The target is a DUF4387 domain-containing protein.

Target sequence: MSKLVELASTIRSKNAGVDHITFDILFSDPAAYEQVKASHVLTPERVAGLYHVAPERVVRFVTFDPARAIKFTIRRDQPSGSPGEGDVMGSQQYAPLLDLEVSG

Starting nanobody binder, numbered sequentially along the chain shown: EVQLVESGGGLVQPGGSLRLSCAASGFTFSDALMSWVRQAPGKGLEWIGRILNEEFIQYNPSLKSLVTISRDNSKNTLYLQMNSLRAEDTATYYCAKGEDGVVTRNGLSPLEYWGQGTTVTVSS

This is the structural model for those sequences.
């Protein structure tokens, strides 16, 4: 078992517009990319559960093989910068991804 | 403007302990993934570890038993506790910050902002 953060080369999160957060997970090692895909640790359903959102709020979930990338977007209930939001740039939203355990 | 200032270096005997501090300003410290890196004289950079929060702290496996990274967000300060120091731990120690919203598997790449460093000399 390995953590996603040990297999991916880069994990990025950032606000997209007022109510979306984009995530990019990039792999430089082809074997690590295939391992993560085969594990199904990242699917729209798993991401929705991880972020505690309704499944329809996980949009633009894409695996893009030529770049060895997994990308997705989450639509928040509140606009970025709303009162009570601690991460207005979306720069910390990748944190739930860091400890994901990947089989193999 | 991002500023990182290390302190707490000095001369210490083998077997001793030392805690380094890094005072941070110019950014939201509590949101940042912060790193410690060292460079022994005449050697390349050696990544020590990084911390996002109490749930995510990573260490260079070769140094894991010797160091502890912590942070105090109320004081905008990053810490490196070093124990059982050896002559090979003599180095300049830097705190560093990478791009917001990005974590890379290689802890040295890319780190955008660096302090001036604080020198630790371990000698009898």
């Amino acid at each position: 078992m390995s953590k996603l953060v040990e297999l991916a080369s880069t994990i990025r999160s950032k606000n997209a517009g007022v109510d979306h957060i984009t995530f990019d997970i990039l792999f430089s090692d082809p074997a690590a990319y295939e391992q993560v895909k085969a594990s199904h640790v990242l699917t729209p359903e798993r991401v929705a559960g991880l972020y505690h959102v309704a499944p329809e709020r996980v949009v633009r979930f894409v695996t893009f093989d030529p770049a060895r990338a997994i990308k997705f977007t989450i639509r928040r209930d509140q606009p970025s910068g709303s009162p009570g939001e601690g991460d207005v740039m979306g720069s910390q939203q990748y944190a739930p991804l860091l400890d994901l355990e990947v089989s193999g | 403007e991002v500023q990182l200032v290390e302190s707490g270096g000095g001369l210490v005997q083998p077997g001793g302990s030392l805690r380094l501090s890094c005072a941070a300003s110019g950014f939201t410290f509590s949101d940042a993934l912060m790193s410690w890196v060292r460079q022994a004289p005449g050697k390349g950079l050696e990544w020590i570890g990084r911390i996002l929060n109490e749930e995510f702290i990573q260490y260079n496996p070769s140094l894991k038993s010797l160091v502890t990274i912590s942070r105090d967000n109320s004081k905008n300060t990053l810490y490196l506790q070093m124990n059982s120091l050896r002559a090979e731990d003599t180095a300049t120690y830097y705190c560093a910050k990478g791009e917001d919203g990005v974590v890379t598997r290689n802890g040295l790449s890319p780190l955008e902002y660096w302090g001036q460093g604080t020198t630790v000399t371990v000698s009898s």

All structures and effects on binding described here are computed estimates, and none has been tested by experiment.

Would Gly101Val strengthen how the binder grips the target? No, the predicted grip is far weaker than the starting design's. Gly101, in the binder's CDR3 loop, forms hydrogen bonds with the backbone of target Ser13 and Ser91, and with valine the binder cannot be placed reliably. Such a close approach of backbones probably leaves no room for a branched side chain.

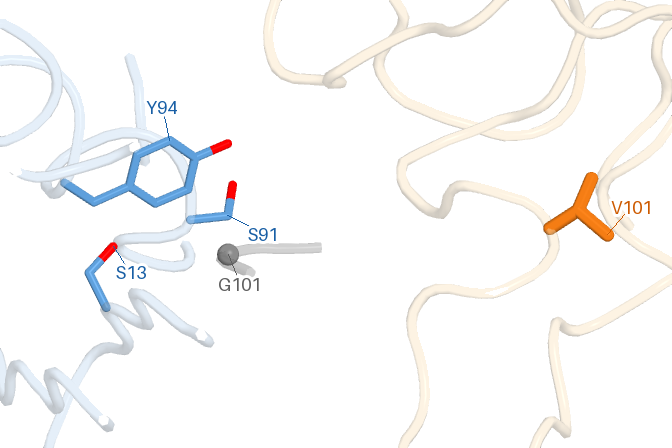
Gly101Val is laid onto the earlier design's pose, with the old residue gray, the new one orange and target Ser13, Ser91 and Tyr94 blue. In every panel, a dashed line is a polar contact in that particular model; the text follows the consensus of the predictions, so the two can differ.

Is the Asp100Arg/Arg105Gly variant expected to keep, gain or lose binding? It is likely to lose a great deal. In CDR3, Asp100 only grazes target Ser91, whereas Arg105 lies against target Glu6 and Ser9 and hydrogen-bonds to Ser28 and the backbone of Leu7 and Ser9. No dependable complex emerges. Losing the long arginine is a plausible cause, though this pair cannot separate the two effects.

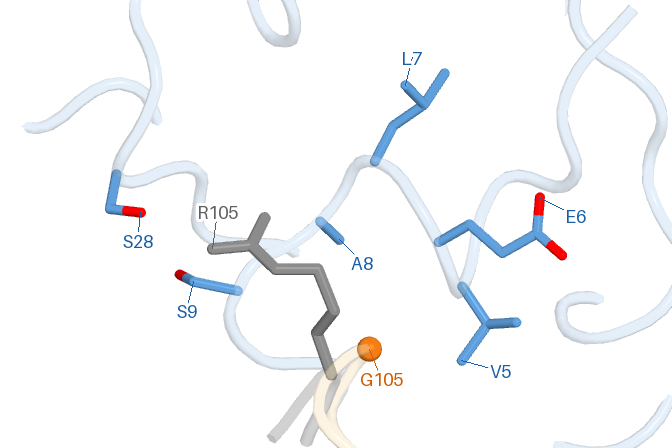
Arg105Gly is shown with target Glu6, Leu7, Ser9 and Ser28.

Can you tell me whether Gly101Ser damages the interface? Yes, binding likely suffers severely. Glycine's backbone bonds to target Ser13 and Ser91 give way to an uncertain binding position. Since even a small, polar side chain fares badly, the site appears to need glycine's minimal size or its unusual backbone freedom.

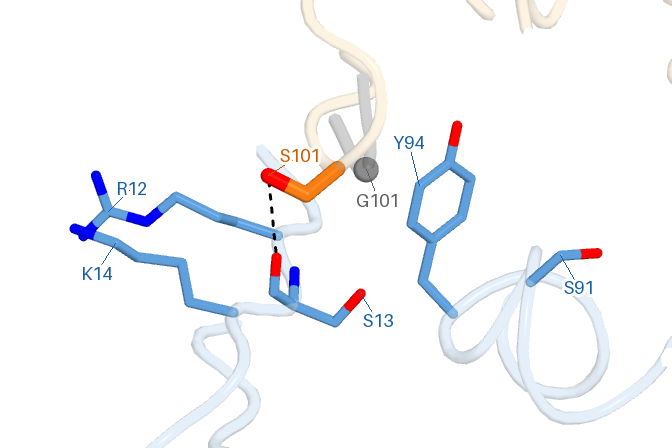
Gly101Ser appears with target Arg12, Ser13, Ser91 and Tyr94.

Is binding lost with Glu99Tyr/Arg105Tyr? Yes, it is predicted to decline steeply. The binder gives up Glu99's faint contact with target Arg12 and the arginine that bonds to target Leu7 and Ser28, and it finds no convincing placement. A rigid tyrosine may be a poor substitute for arginine's many hydrogen-bond donors, but either mutation could contribute.

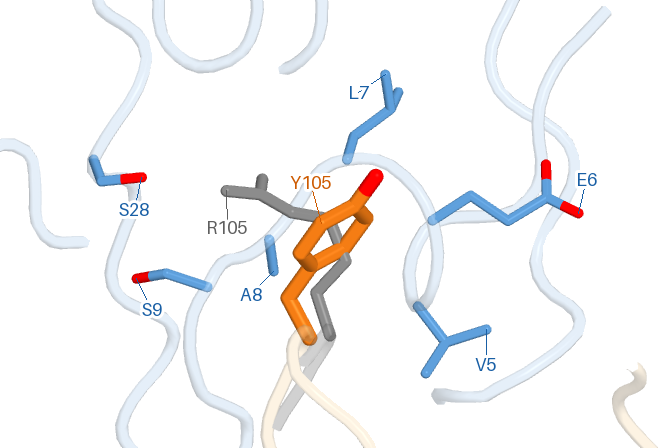
Arg105Tyr is drawn with target Glu6, Leu7, Ser9 and Ser28.

Would Val102Phe tighten the binder's hold? No, the modeled hold is much weaker. Val102 of CDR3 rests against Arg12 on a target strand, and with phenylalanine the complex becomes uncertain. Both neighbors of Val102 bond to the target's backbone, so a bulky ring between them may disturb that pairing.

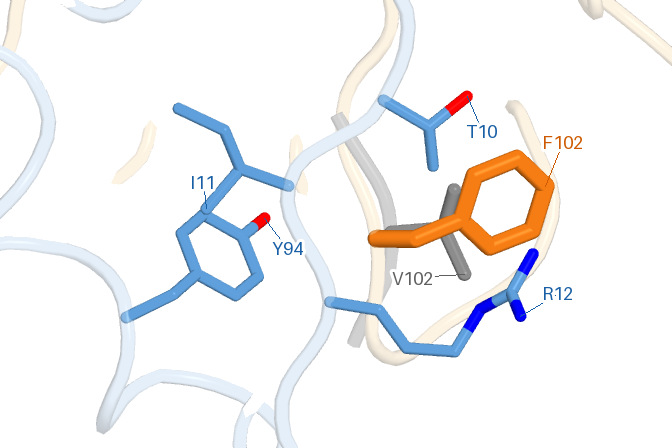
Val102Phe is shown with target Thr10, Ile11, Arg12 and Tyr94.

Should the Phe56Leu variant keep, gain or lose binding? It is likely to lose binding. Phe56, in the binder's CDR2, covers Val5 and Leu98, two hydrophobic residues in helical parts of the target. Leucine retains only the Leu98 contact, which suggests that it is too small to span the patch.

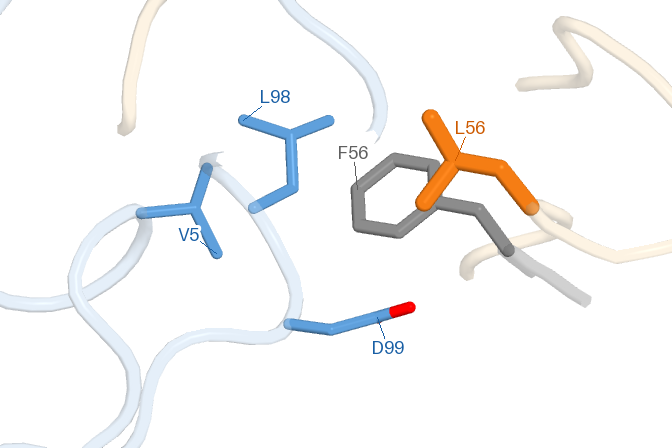
Phe56Leu appears with target Val5, Leu98 and Asp99.

Could you say whether Gly107Pro/Pro110Asn harms the interface? No, binding likely holds at about the same level. Neither CDR3 position has a lasting contact with the target, before or after. Elsewhere, binder Leu52 meets target Tyr94 and binder Glu99 gains a salt bridge to target Arg12, but these bring no clear advantage, and the mutations are not kept.

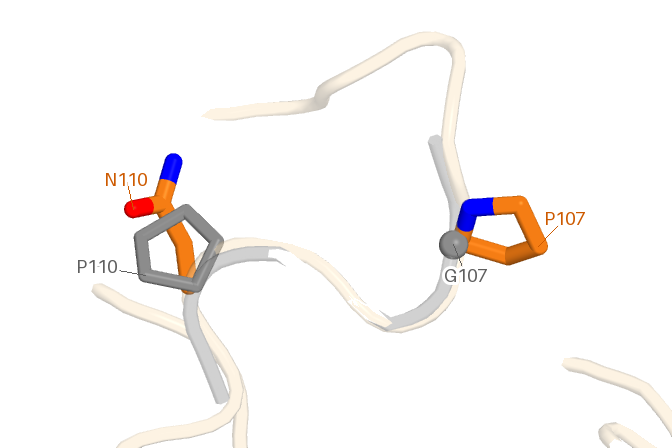
Gly107Pro/Pro110Asn is shown with no target residue near enough to draw.

Is binding lost with Leu33Asp/Leu52Arg? Yes, computed binding falls sharply. Leu33 in CDR1 brushes target Tyr94, and Leu52 in CDR2 sits against target Gln92. With both replaced, the binder has no trustworthy position on the target. Charged groups may be costly to bury where these leucines sit, although each mutation's share is unknown.

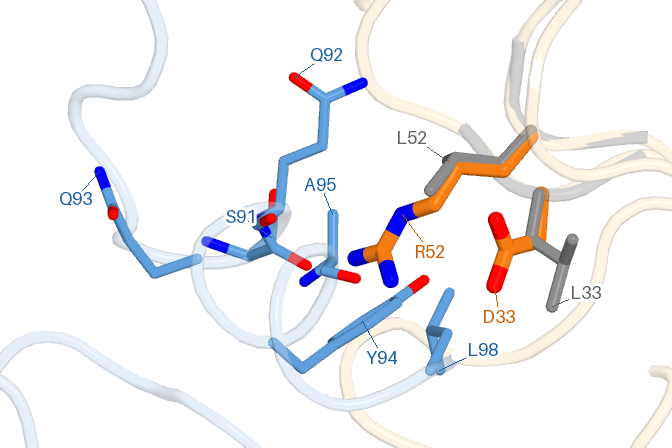
Leu33Asp/Leu52Arg is laid onto the earlier design's pose, with target Gln92, Tyr94 and Ala95.

Would Asp31Glu/Glu99Asp strengthen the grip? No, it is predicted to weaken it. Asp31 in CDR1 lightly touches target Ser91 and Gln92, and the longer glutamate brings its negative charge near target Asp87. Shortening binder residue 99 also removes a marginal contact with target Arg12. Repulsion, lost reach or both could explain the decline.

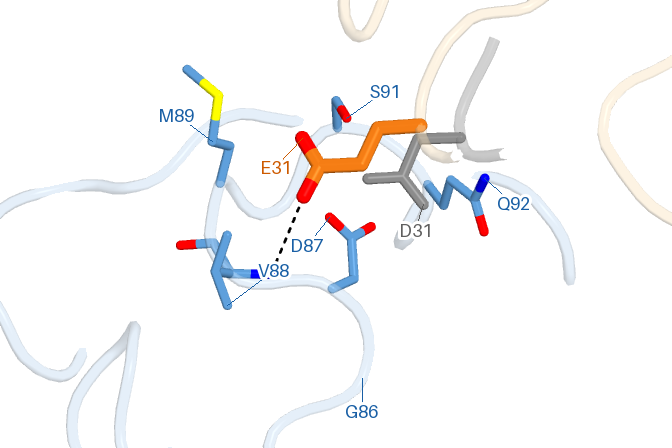
Asp31Glu is drawn with target Asp87, Ser91 and Gln92.

Is the Val103Gln variant expected to keep, gain or lose binding? It is likely to lose heavily. Val103 of CDR3 pairs its backbone with target Ile11 and nestles its side chain against Ile11 and Tyr94. Glutamine yields no reliable complex, probably because its polar amide is ill suited to this hydrophobic spot.

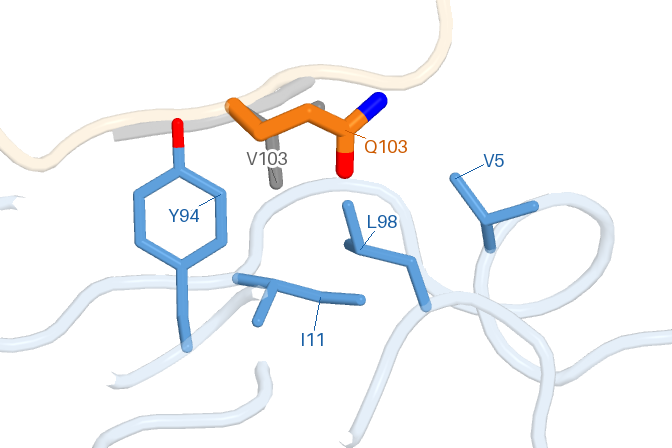
Val103Gln appears with target Val5, Ile11, Tyr94 and Leu98.

Can you tell me whether Arg105Gly alone damages the interface? Yes, binding likely suffers greatly. Without the arginine that engages target Glu6, Leu7, Ser9 and Ser28, the binder's placement is again doubtful, so this mutation does harm even without Asp100Arg. Glycine removes the side chain entirely and may also loosen the loop.

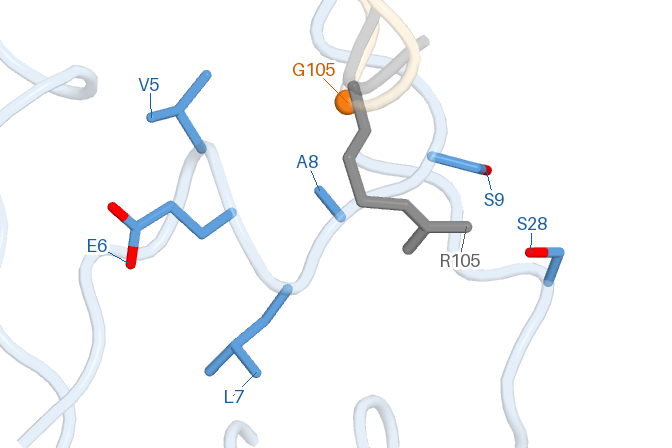
Arg105Gly is shown with target Val5 through Ser9 and Ser28.

Is binding lost with Asp31Lys/Val103Ile? No, predicted binding improves, and this becomes the best design so far, on which the next variant is built. Binder Lys31 settles against target Gln92 and makes a backbone hydrogen bond to it, where aspartate had only glancing contact. Binder Ile103 keeps valine's contacts with target Ile11 and Tyr94 and, being one carbon larger, also reaches Leu98. Fuller hydrophobic packing and a positive charge in the vicinity of target Asp87 could both help, but neither mutation can be credited alone.

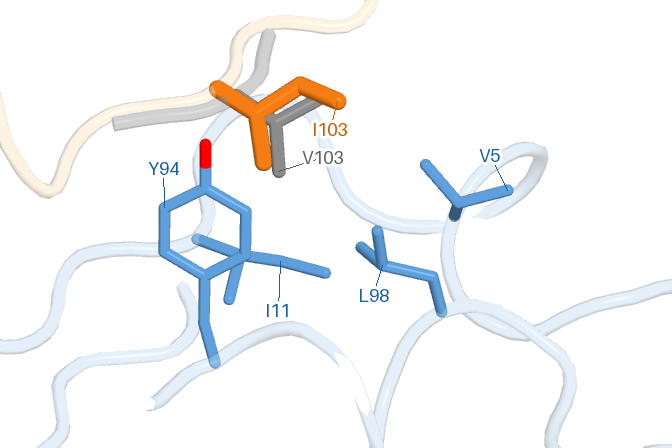
Val103Ile is drawn with target Val5, Ile11, Tyr94 and Leu98.

Would Arg105Tyr on its own strengthen the grip? No, the modeled grip is far weaker than that of the best design so far. Tyrosine keeps the contact with target Glu6 and the backbone pairing with Ser9. It loses the packing against Ser9 and the hydrogen bonds to target Ser28 and the backbone of Leu7 and Ala8. Its ring apparently cannot match arginine's fit or bond to several acceptors at once.

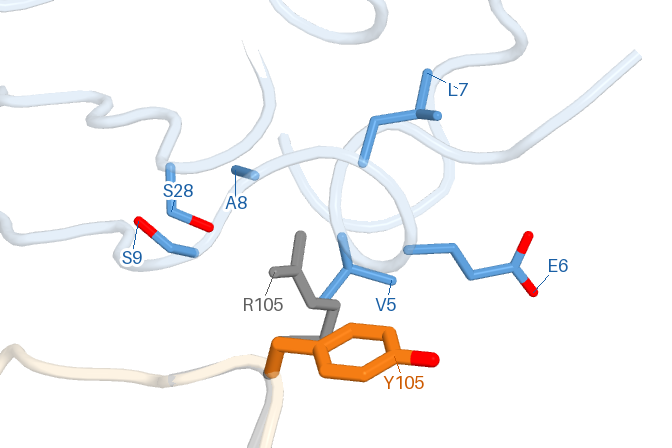
Arg105Tyr appears with target Glu6, Leu7, Ala8, Ser9 and Ser28.

Should the Leu33Asn variant keep, gain or lose binding? A large loss is likely. At this CDR1 position, leucine and asparagine both merely skim target Tyr94, so the contacts do not explain the result. Leucine may help support the binding loops, which would also fit the poor showing of Leu33Asp/Leu52Arg.

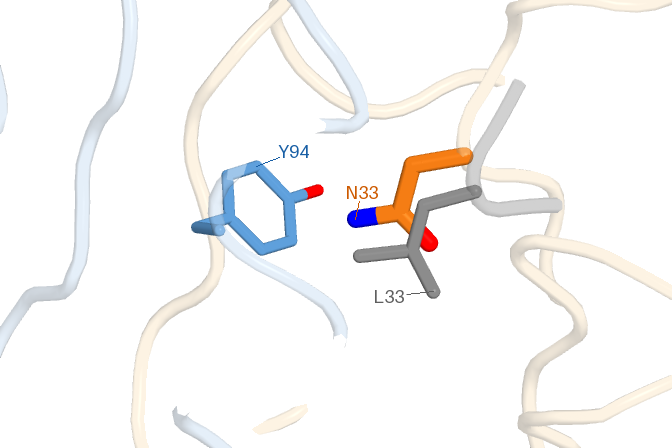
Leu33Asn is shown with target Tyr94.

Could you say whether Phe56Met harms the interface? Yes, binding likely suffers. Like leucine before it, methionine stays in touch with target Leu98 but lets go of Val5. Being hydrophobic seems insufficient at this CDR2 position, where a broad, flat ring can cover both residues.

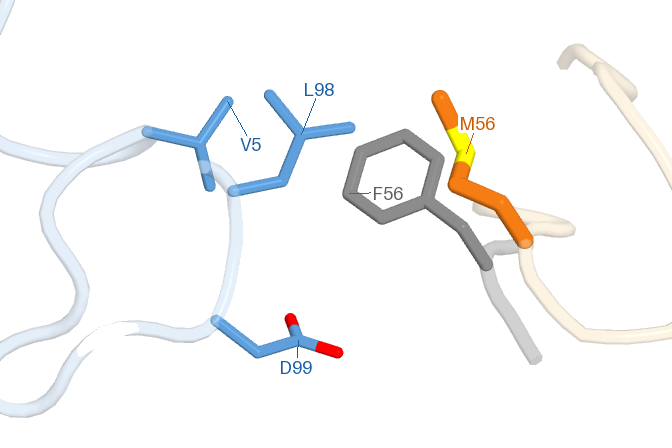
Phe56Met is drawn with target Val5, Leu98 and Asp99.

Is binding lost with Phe56Trp? No, a gain is predicted, and the mutation joins Asp31Lys/Val103Ile in the best design so far. Tryptophan preserves the contacts with target Val5 and Leu98 and adds a hydrogen bond to target Asp99. The benefit plausibly comes from its indole ring, which offers both a wide aromatic face and an NH donor that phenylalanine lacks.

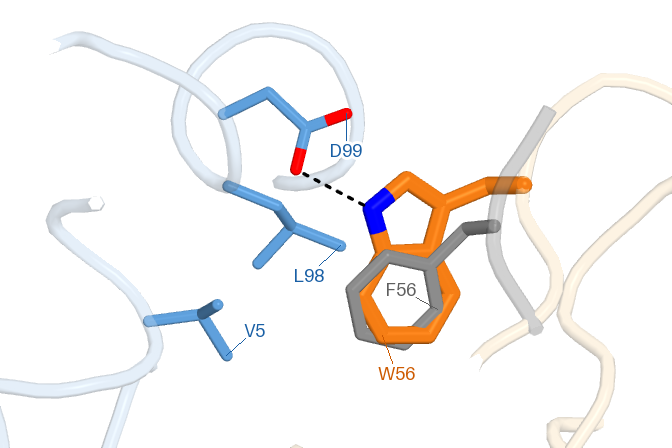
Phe56Trp appears with target Val5, Leu98 and Asp99.

Would Leu52Phe/Gly101Leu tighten the binder's hold? No, the computed hold weakens drastically. In the best design so far, Leu52 lies against target Tyr94 and Ala95, and Gly101 bonds to the backbone of target Ser13. The variant cannot be positioned with any certainty. Earlier replacements of Gly101 make that mutation the likelier cause, leaving the effect of Leu52Phe unresolved.

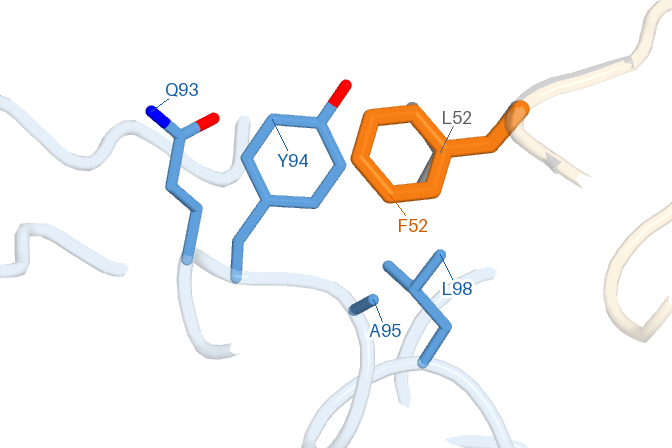
Leu52Phe is laid onto the earlier design's pose, with target Gln93, Tyr94, Ala95 and Leu98.

Is the Arg105Val variant expected to keep, gain or lose binding? It is likely to lose binding. Valine maintains the packing against target Glu6 and Ser9 and the backbone pairing with Ser9, but the hydrogen bonds to target Leu7 and Ser28 disappear. A new contact between binder Asn53 and target Gln92 does not make up the difference. The retained packing may explain why the drop is milder than with glycine or tyrosine, though those were made in earlier designs.

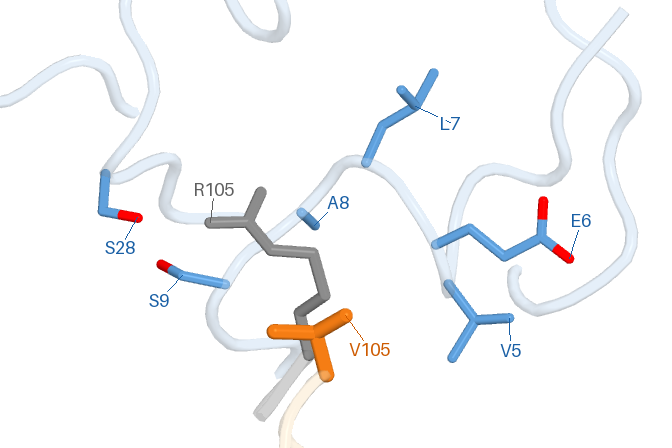
Arg105Val is shown with target Glu6, Leu7, Ser9 and Ser28.

Can you tell me whether Gly98Ala damages the interface? No, it likely benefits binding, and the mutation is kept. Neither glycine nor alanine at this CDR3 position makes sustained contact with the target. However, binder Asp100 gains a hydrogen bond to target Gln92, and binder Gly101 gains a backbone hydrogen bond to the same residue. Meanwhile, packing is lost between binder Leu52 and target Tyr94, and between binder Ile103 and target Ile11. The effect seems indirect, perhaps because alanine restricts the loop to a favorable shape.

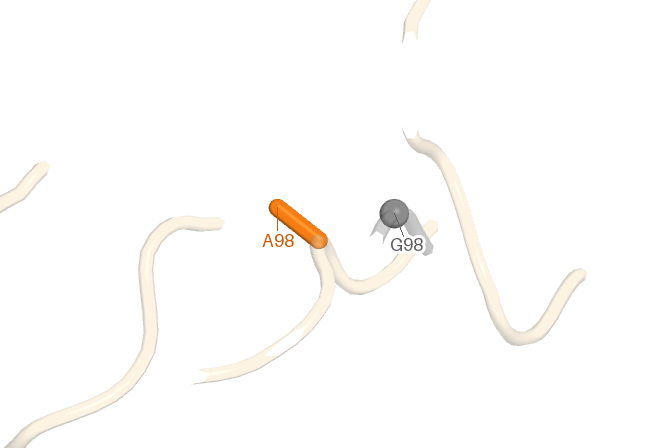
Gly98Ala is shown with no target residue close enough to draw.

The best design overall carries Asp31Lys/Phe56Trp/Gly98Ala/Val103Ile. It is predicted to bind far better than the starting nanobody, and its interface is modeled with confidence.

Final sequence: EVQLVESGGGLVQPGGSLRLSCAASGFTFSKALMSWVRQAPGKGLEWIGRILNEEWIQYNPSLKSLVTISRDNSKNTLYLQMNSLRAEDTATYYCAKAEDGVITRNGLSPLEYWGQGTTVTVSS

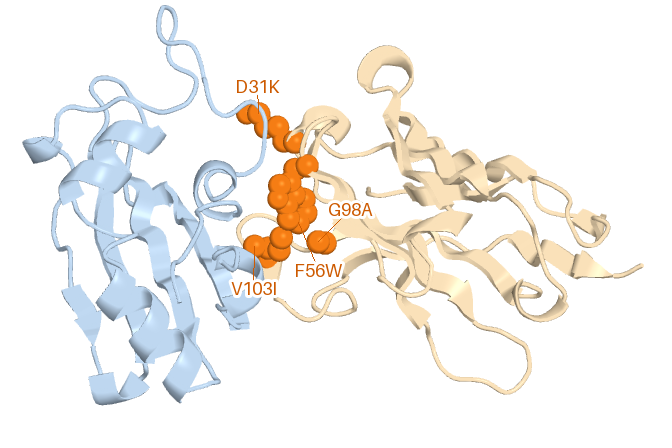
The whole final complex shows the target in pale blue and the binder in pale orange, with side chains that differ from the start as orange spheres.

What does this target want from a binder? The predictions favor a CDR3 that runs along the target's strand, with binder residues 101, 103 and 105 bonding backbone to backbone with target Ser13, Ile11 and Ser9, respectively. Along that stretch they favor glycine at 101, a compact valine at 102, a branched hydrophobic residue at 103 facing target Tyr94 and Leu98, and arginine at 105 to bond with target Leu7, Ala8 and Ser28. Alanine at binder position 98 appears to help indirectly.

Outside CDR3, they favor tryptophan at binder position 56, covering target Val5 and Leu98 while bonding to Asp99, and keeping the binder's leucines at 33 and 52. Binder Lys31 fits beside target Ser91 and Gln92, although its benefit is seen only together with Ile103.

In the binder, the predictions argue against any side chain at 101, a bulky ring at 102, polar residues at 33 or 103, nonaromatic residues at 56 and replacement of Arg105. More tentatively, they also discourage extending a negative charge toward target Asp87.